# A Nanobody Against Archaeal Translation Initiation Factor 1A

The surface covered by this nanobody lay on translation initiation factor 1A from Nanoarchaeales, where strands near the target's N-terminus met a helix and loop near its C-terminus.

Target sequence: MKLKIVTVKIGDERVELAIPEEDEVIGIVEQALGWAHYRVKCFDGVERICRVPRPRRWTKDKFRFNVAEGNYVLVKPWPNSKDKGDIIYKYDRKQVEALKKLGYLEEEF

Starting nanobody sequence: QVQLQESGGGLVQAGGSLRLSCVASGRISSSTFMVWFRQAPGKERKFVAAIRNEVEAYAESVKGRFTISRDNAKNTVHLQMNSLKPEDTAVYYCHSGRNMIGLDYWGKGTQVTVSS

The predicted pose of the binder on its target:
């Protein structure tokens, strides 16, 4: 899984974050469903049941997202099930501010 | 309807510099994204840099070497490209839109060729 990381300069501050590719969408976690599954309201207007995928080998704790309700996340929808997806990135507070300034959190796109 | 025209490309030796320009026809505010993309032959189009409301974003492959800037008085966006590498060889496209994805208009681009 390959993330598109950019550096955003806001004044004198720099924030690194993942931005969506064409087959990816930002969403807000509405509900934890258990077993690393979440209902996510995505900004393309689709509500998805999303999972946090496990690596084949669990070798680094930082790859396990501590996802909670209200978090902003990057979702990769499943190719064969458009109402499901993988959570591939979690945004922290500064990254959410960068997303807002980049226009990713506006309605319709 | 905004129209965009890229210029400033050319042939340059590795380690050299070029300055690309993108001139827009009317109806561009500082709140609109101006985005540079590039596409090498046989490759997917890749994000390079963007600017909106004094916010700049850069791909990792160009961070520290390229600088995007905007001249609002001239409706122009520039891409200053320093320390050019052969891997930077591509057609560079300027785009505008509400975000950095799903842009509605693509110009003809300007060719940048970096020889070793």
């Amino acid at each position: 899984m390959k993330l598109k990381i950019v550096t955003v300069k806001i004044g004198d501050e720099r924030v690194e974050l993942a931005i969506p590719e064409e087959d990816e969408v930002i969403g807000i976690v509405e509900q934890a469903l258990g077993w690393a599954h979440y209902r996510v309201k995505c900004f393309d207007g689709v509500e998805r049941i999303c999972r946090v995928p496990r690596p084949r080998r669990w070798t680094k704790d930082k790859f396990r997202f501590n996802v909670a309700e209200g978090n902003y996340v990057l979702v990769k929808p499943w190719p064969n099930s458009k109402d499901k997806g993988d959570i591939i990135y979690k945004y922290d507070r500064k990254q959410v501010e960068a997303l807002k300034k980049l226009g990713y959190l506006e309605e319709e796109f | 309807q905004v129209q965009l025209q890229e210029s400033g490309g050319g042939l340059v030796q590795a380690g050299g510099s070029l300055r690309l320009s993108c001139v827009a026809s009317g109806r561009i505010s500082s709140s609109t994204f101006m985005v540079w993309f590039r596409q090498a032959p046989g490759k997917e189009r890749k994000f390079v840099a963007a600017i909106r409301n004094e916010v700049e974003a850069y791909a990792e492959s160009v961070k520290g070497r390229f600088t995007i800037s905007r001249d609002n008085a001239k409706n122009t966006v520039h891409l200053q490209m320093n320390s050019l590498k052969p891997e930077d060889t591509a057609v560079y496209y300027c785009h505008s839109g509400r975000n950095m994805i799903g842009l509605d208009y693509w110009g003809k681009g300007t060719q940048v060729t970096v020889s070793s």

Residues are numbered sequentially along each chain, not by an antibody scheme. All structures and effects on binding were judged from computer predictions of the complex, and none was measured. Each trial made one or more substitutions in the template, the best nanobody design up to that point.

## CDR2 and the base of CDR3

Trial 1, Y58S, came out behind the starting design in the prediction. Neither version could be placed reliably on the target, so no contact explained the cost of exchanging an aromatic ring for a small polar side chain.

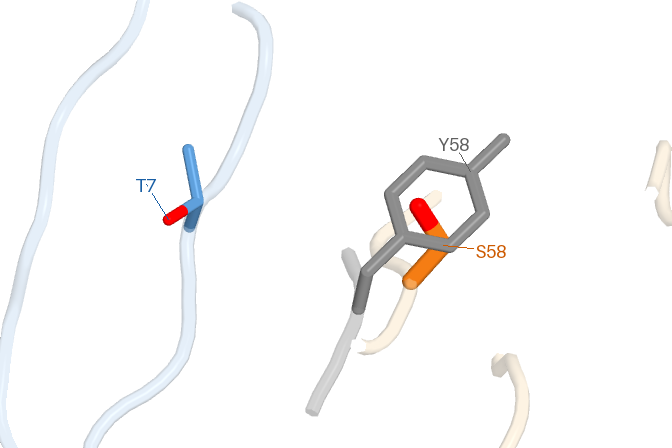
Y58S is shown near target Thr7, with the old side chain gray, the new one orange and target residues blue. In every panel, a dashed line is a polar contact in that particular model; only those that persist from model to model count as bonds in the text.

Trial 2 combined A57L and Y58H and was computed to be unfavorable. The binding position remained uncertain, and the effects of these CDR2 neighbors could not be separated.

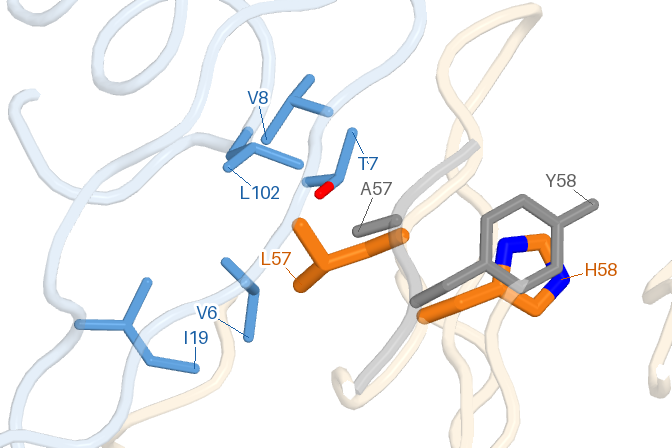
A57L and Y58H are shown with target Val6, Thr7, Val8, Ile19 and Leu102.

With D104Q, in trial 3, the nanobody was predicted to bind more tightly and became the template. The complex now had a defined arrangement, although Gln104 in CDR3 made no consistent contact with the target. Removing the negative charge may have helped indirectly.

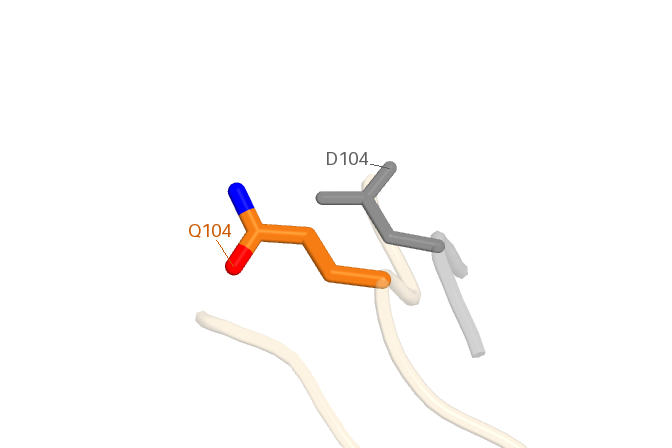
D104Q is shown with no target residue near enough to draw.

## CDR2 and CDR3 along the target's strand and loop

Trial 4 paired V55E with Y58L and came out far behind in the prediction, losing the defined arrangement. In the template, Val55 had rested against target Ile10 and Lys101, while the backbone of Tyr58 had hydrogen-bonded to that of target Thr7. A carboxylate probably suited valine's nonpolar contacts poorly, but either substitution could have been responsible.

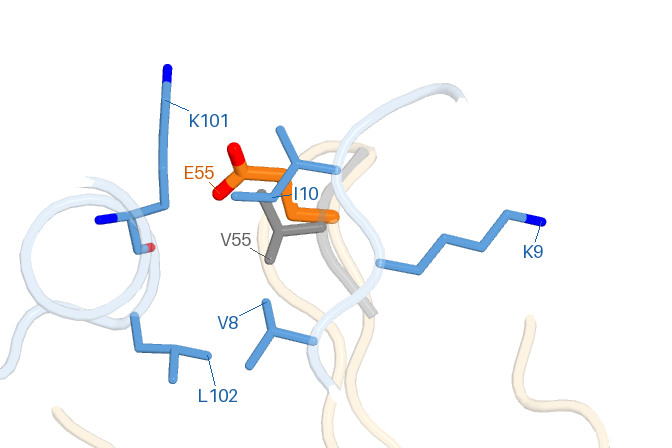
V55E is laid onto the earlier design's pose, near target Val8, Ile10, Lys101 and Leu102.

In trial 5, N99G was computed to be unfavorable. Asn99 in CDR3 had lain against target Gly103, and the glycine variant could not be placed reliably. This template may have needed either that contact or asparagine's more restricted backbone.

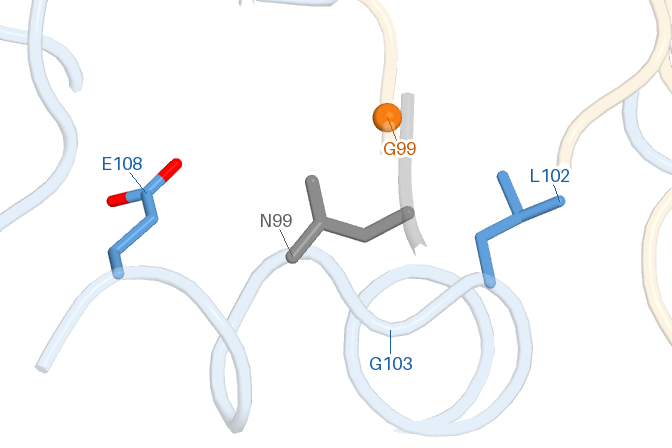
N99G is shown with target Leu102, Gly103 and Glu108.

Trial 6 made A57L alone, and the variant was predicted to bind much more weakly. The binder's Ala57 had only grazed target Thr7, Val8 and Leu102, yet a larger hydrophobic residue left the binding position uncertain. The space between the target's strand and helix was probably too narrow for leucine.

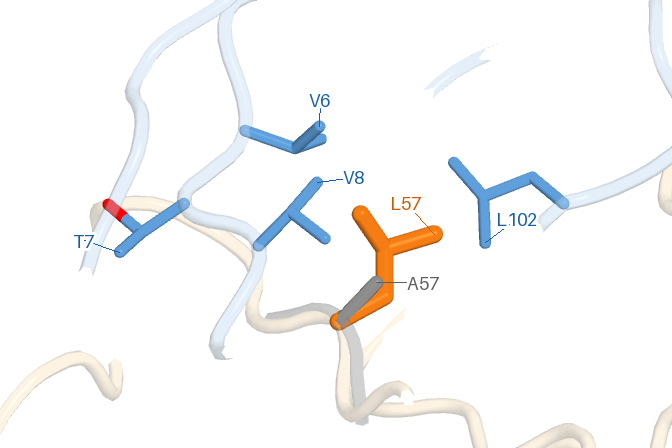
A57L is shown among target Val6, Thr7, Val8 and Leu102.

## The end of the target helix and the neighboring strand

Trial 7 introduced F33L, I101T and G102N, which together came out ahead in the prediction and were carried forward. In CDR1, Leu33 touched target Leu102 more lightly than phenylalanine had. In CDR3, Thr101 gave up isoleucine's packing against target Tyr104, and position 102 still had no lasting contact. Meanwhile, the binder's Arg52, Val55 and Ala57 all gained packing against target Leu102. CDR2 had apparently settled closer, though no single substitution could be credited.

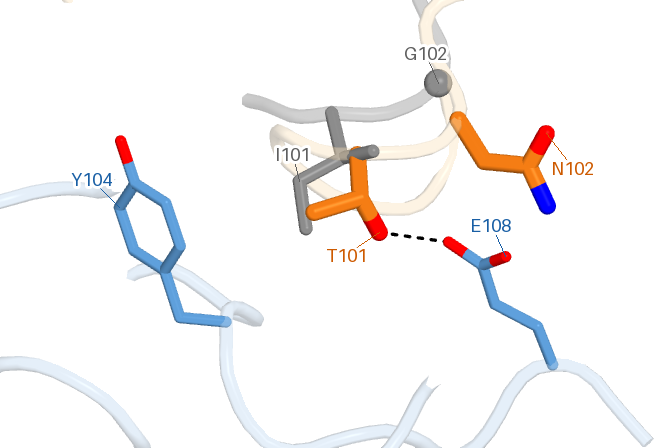
I101T and G102N are shown with target Tyr104 and Glu108.

A59F, in trial 8, was computed to be favorable and entered the template. Ala59 in CDR2 had brushed target Ile5 and Val6, whereas phenylalanine lay against target Lys4, whose long hydrocarbon stem can support a ring. Backbone hydrogen bonds also appeared from binder Glu60 to target Ile5 and from binder Met100 to target Gly103, suggesting better seating across the site.

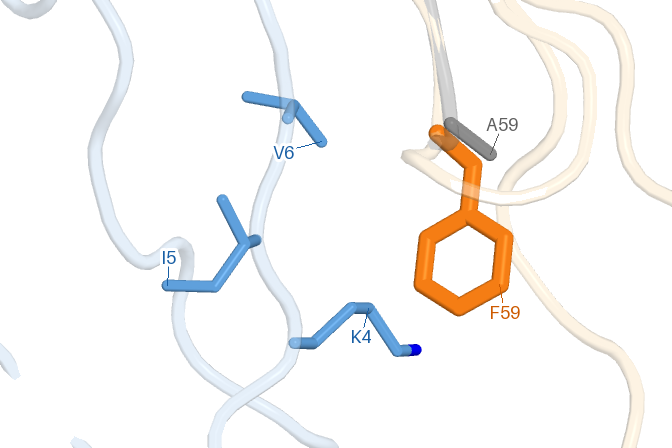
A59F is shown beside target Lys4, Ile5 and Val6.

Trial 9, R52Y with A57W, fell far behind in the prediction and yielded no dependable placement. The binder's Arg52 had hydrogen-bonded to the backbone of target Lys101, leaned on target Leu102 and formed a salt bridge with target Glu106. Binder Ala57 had fitted against target Val8 and Leu102. Crowding by tryptophan would agree with trial 6, but losing arginine could also have mattered.

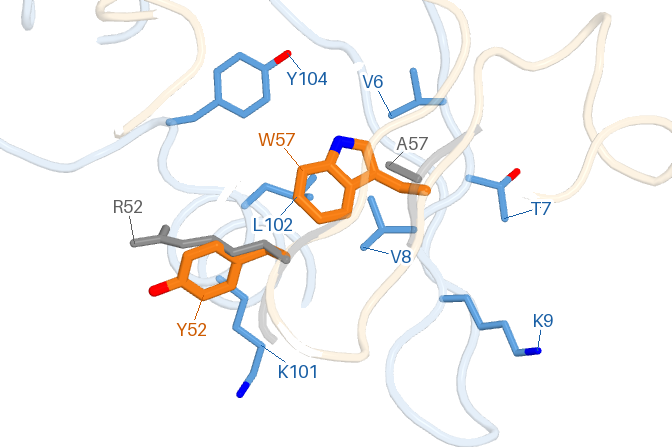
R52Y and A57W are laid onto the earlier design's pose, near target Val8, Lys101, Leu102 and Tyr104.

The A50S variant of trial 10 was predicted to bind more weakly. Both alanine and serine at this CDR2 position only skimmed target Leu102, but binder Val55 lost its packing against that leucine. The hydroxyl may have disturbed a nonpolar neighborhood.

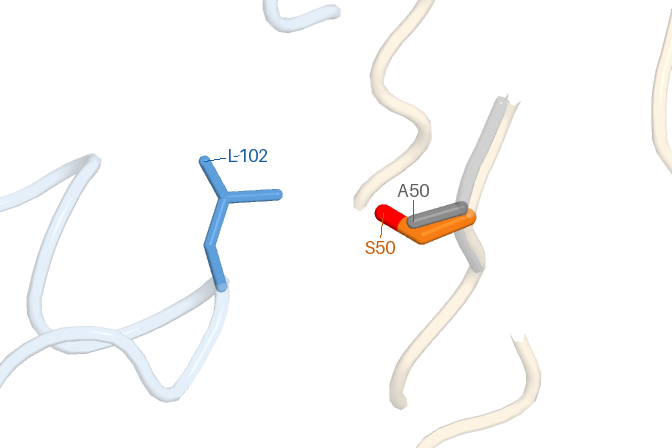
A50S is shown beside target Leu102.

## CDR3 at the turn after the helix

Trial 11 applied N99G to the current template and came out ahead in the prediction, so glycine was kept. Asparagine's packing against target Gly103 gave way to light contact with target Leu102 and Gly103. The binder's Met100 gained packing and a backbone hydrogen bond with target Leu102, and its Glu54 gained a salt bridge to target Lys101. Glycine may have let the loop draw closer. Since the same substitution had fared worse in trial 5, its benefit evidently depended on the intervening changes.

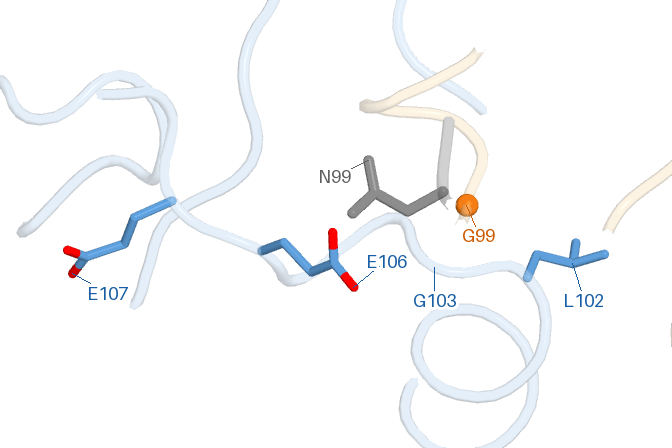
N99G is shown with target Leu102, Gly103, Glu106 and Glu107.

In trial 12, G99D was computed to be unfavorable. Aspartate and binder Met100 both settled against target Gly103, and binder Arg52 gained a hydrogen bond to the backbone of target Lys100. However, the Met100 and Glu54 contacts acquired in trial 11 disappeared. In this template, a side chain at position 99 seemed to cost more than it supplied.

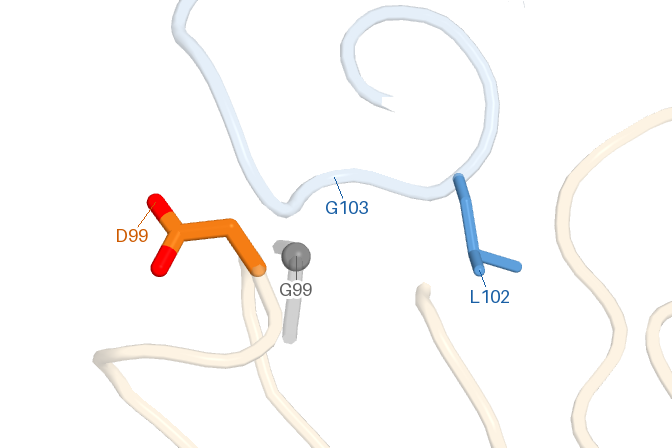
G99D is shown with target Leu102 and Gly103.

## CDR2 side chains across the helix and strand

With V55D, in trial 13, the nanobody was predicted to bind far more weakly and had no reliable placement. Aspartate put a charge where valine had met target Ile10 and Lys101. Consistent with trial 4, the position appeared to need nonpolar packing despite the nearby lysine.

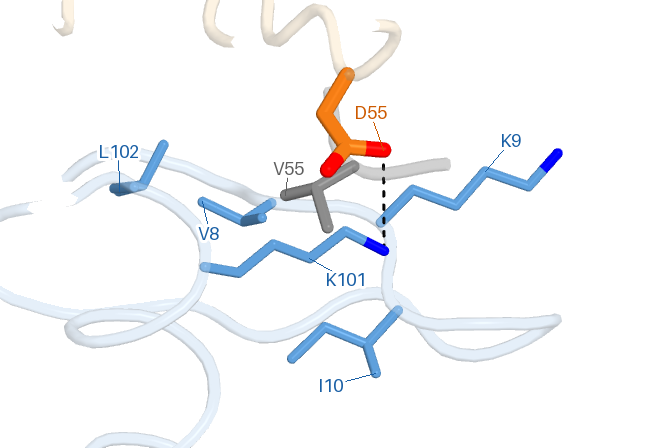
V55D is shown with target Val8, Lys9, Ile10, Lys101 and Leu102.

Trial 14, R52F, was computed to be strongly unfavorable. The ring pressed against target Leu102 and Gly103 but could not replace arginine's hydrogen bond to the backbone of target Lys101. Although binder Lys63 gained a hydrogen bond to target Thr7, the nanobody lost its Glu54 salt bridge, the packing of Val55 against target Ile10 and the backbone bond from Met100 to target Leu102. Local packing apparently came at the expense of the wider fit.

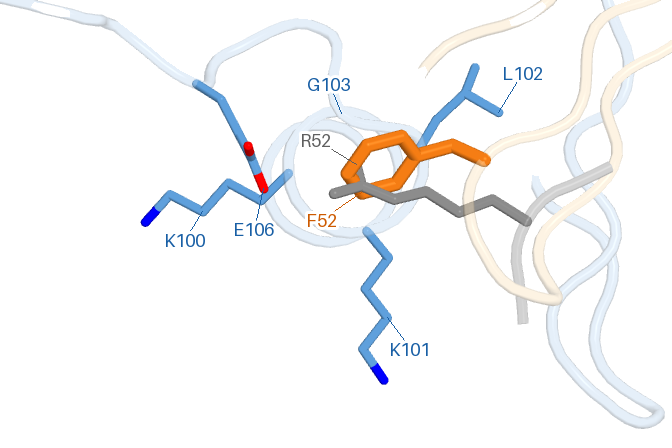
R52F is shown with target Lys100, Lys101, Leu102, Gly103 and Glu106.

R52H, in trial 15, came out far behind in the prediction. Histidine kept the hydrogen bond to target Lys101 and added packing against target Leu102 and Gly103. Binder Glu56 gained a salt bridge with target Lys9, while binder Glu54 lost its own with target Lys101. These contacts did not explain so large a decline, but every ring tried here had fared poorly, suggesting that arginine's reach, flexibility or charge mattered.

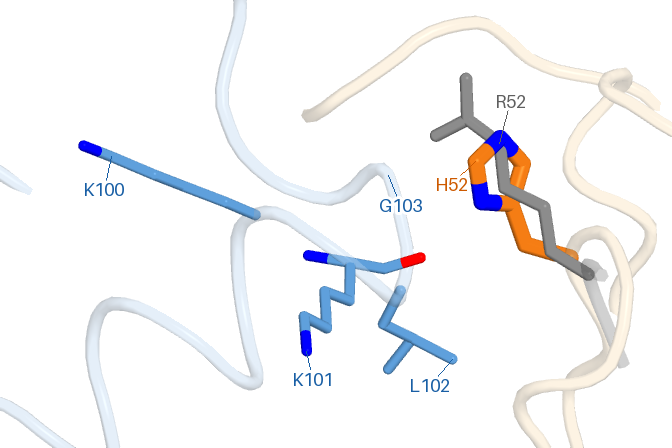
R52H is shown with target Lys100, Lys101, Leu102 and Gly103.

Trial 16, F59Y, came out about level in the prediction, and the template kept phenylalanine. Either ring rested against target Lys4, so the hydroxyl seemed to add little.

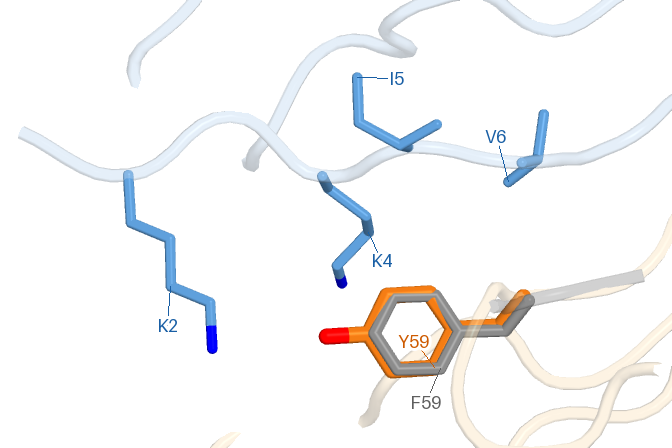
F59Y is shown beside target Lys2, Lys4, Ile5 and Val6.

## CDR1 and CDR3 beside the helix and loop

Trial 17 combined L33V with T101A, a pair that was computed to be favorable and was retained. Val33, like leucine, made only glancing contact with target Leu102. Ala101 lost threonine's side-chain hydrogen bond to target Gly103 but kept the backbone bond to that residue and the packing against target Tyr104. Binder Arg52 gained a hydrogen bond to the backbone of target Lys100 and packing against target Leu102. The smaller side chains may have eased the fit, though their contributions were not separated.

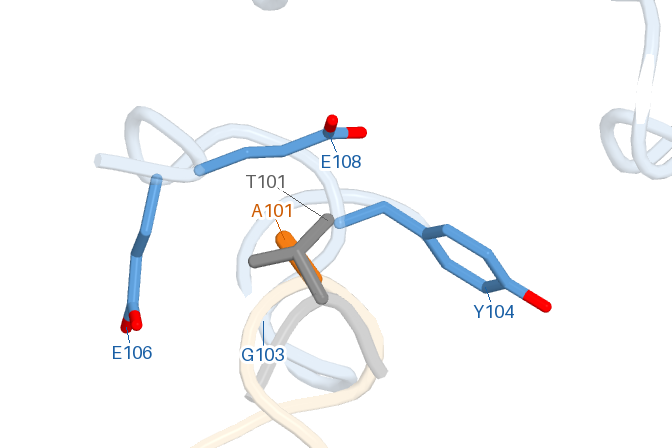
T101A is shown with target Gly103, Tyr104, Glu106 and Glu108.

## The whole interface

The design from trial 17 was the best overall and was predicted to bind far more tightly than the start, with a confidently modelled interface. It carried F33V, A59F, N99G, I101A, G102N and D104Q.

Final sequence: QVQLQESGGGLVQAGGSLRLSCVASGRISSSTVMVWFRQAPGKERKFVAAIRNEVEAYFESVKGRFTISRDNAKNTVHLQMNSLKPEDTAVYYCHSGRGMANLQYWGKGTQVTVSS

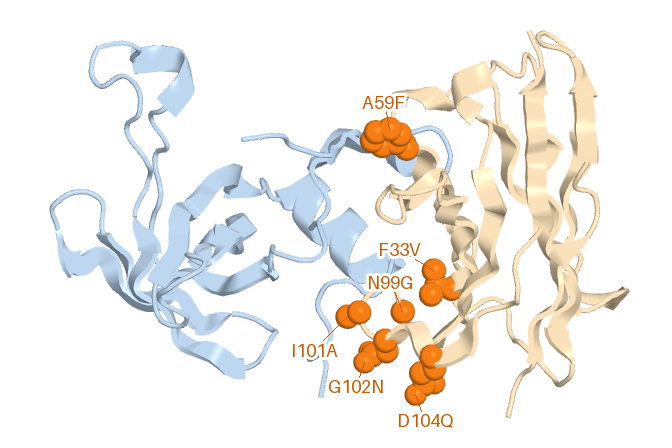
The final complex is shown with the target pale blue, the binder pale orange and side chains that differ from the start as orange spheres.

The predictions favored backbone pairing along both the target's strand and its loop. Binder Glu56, Tyr58 and Glu60 paired with target Lys9, Thr7 and Ile5, while binder Met100 and Ala101 bonded to the backbone around target Gly103 and covered target Tyr104. In the framework, Phe47 lay against target Val6 and Ile19, and Arg45 and Lys63 formed salt bridges with target Glu22 and Glu16, respectively.

Among binder side chains, the predictions favored arginine at 52 to reach the helix end and target Glu106, nonpolar valine at 55, small alanines at 50 and 57, tyrosine at 58 and an aromatic ring at 59. Smaller residues at 33 and 101 were favored as a pair, and glycine at 99 only after other substitutions were in place. They disfavored rings at 52, acids at 55, bulk at 57, serine at 50 or 58, and aspartate at 99.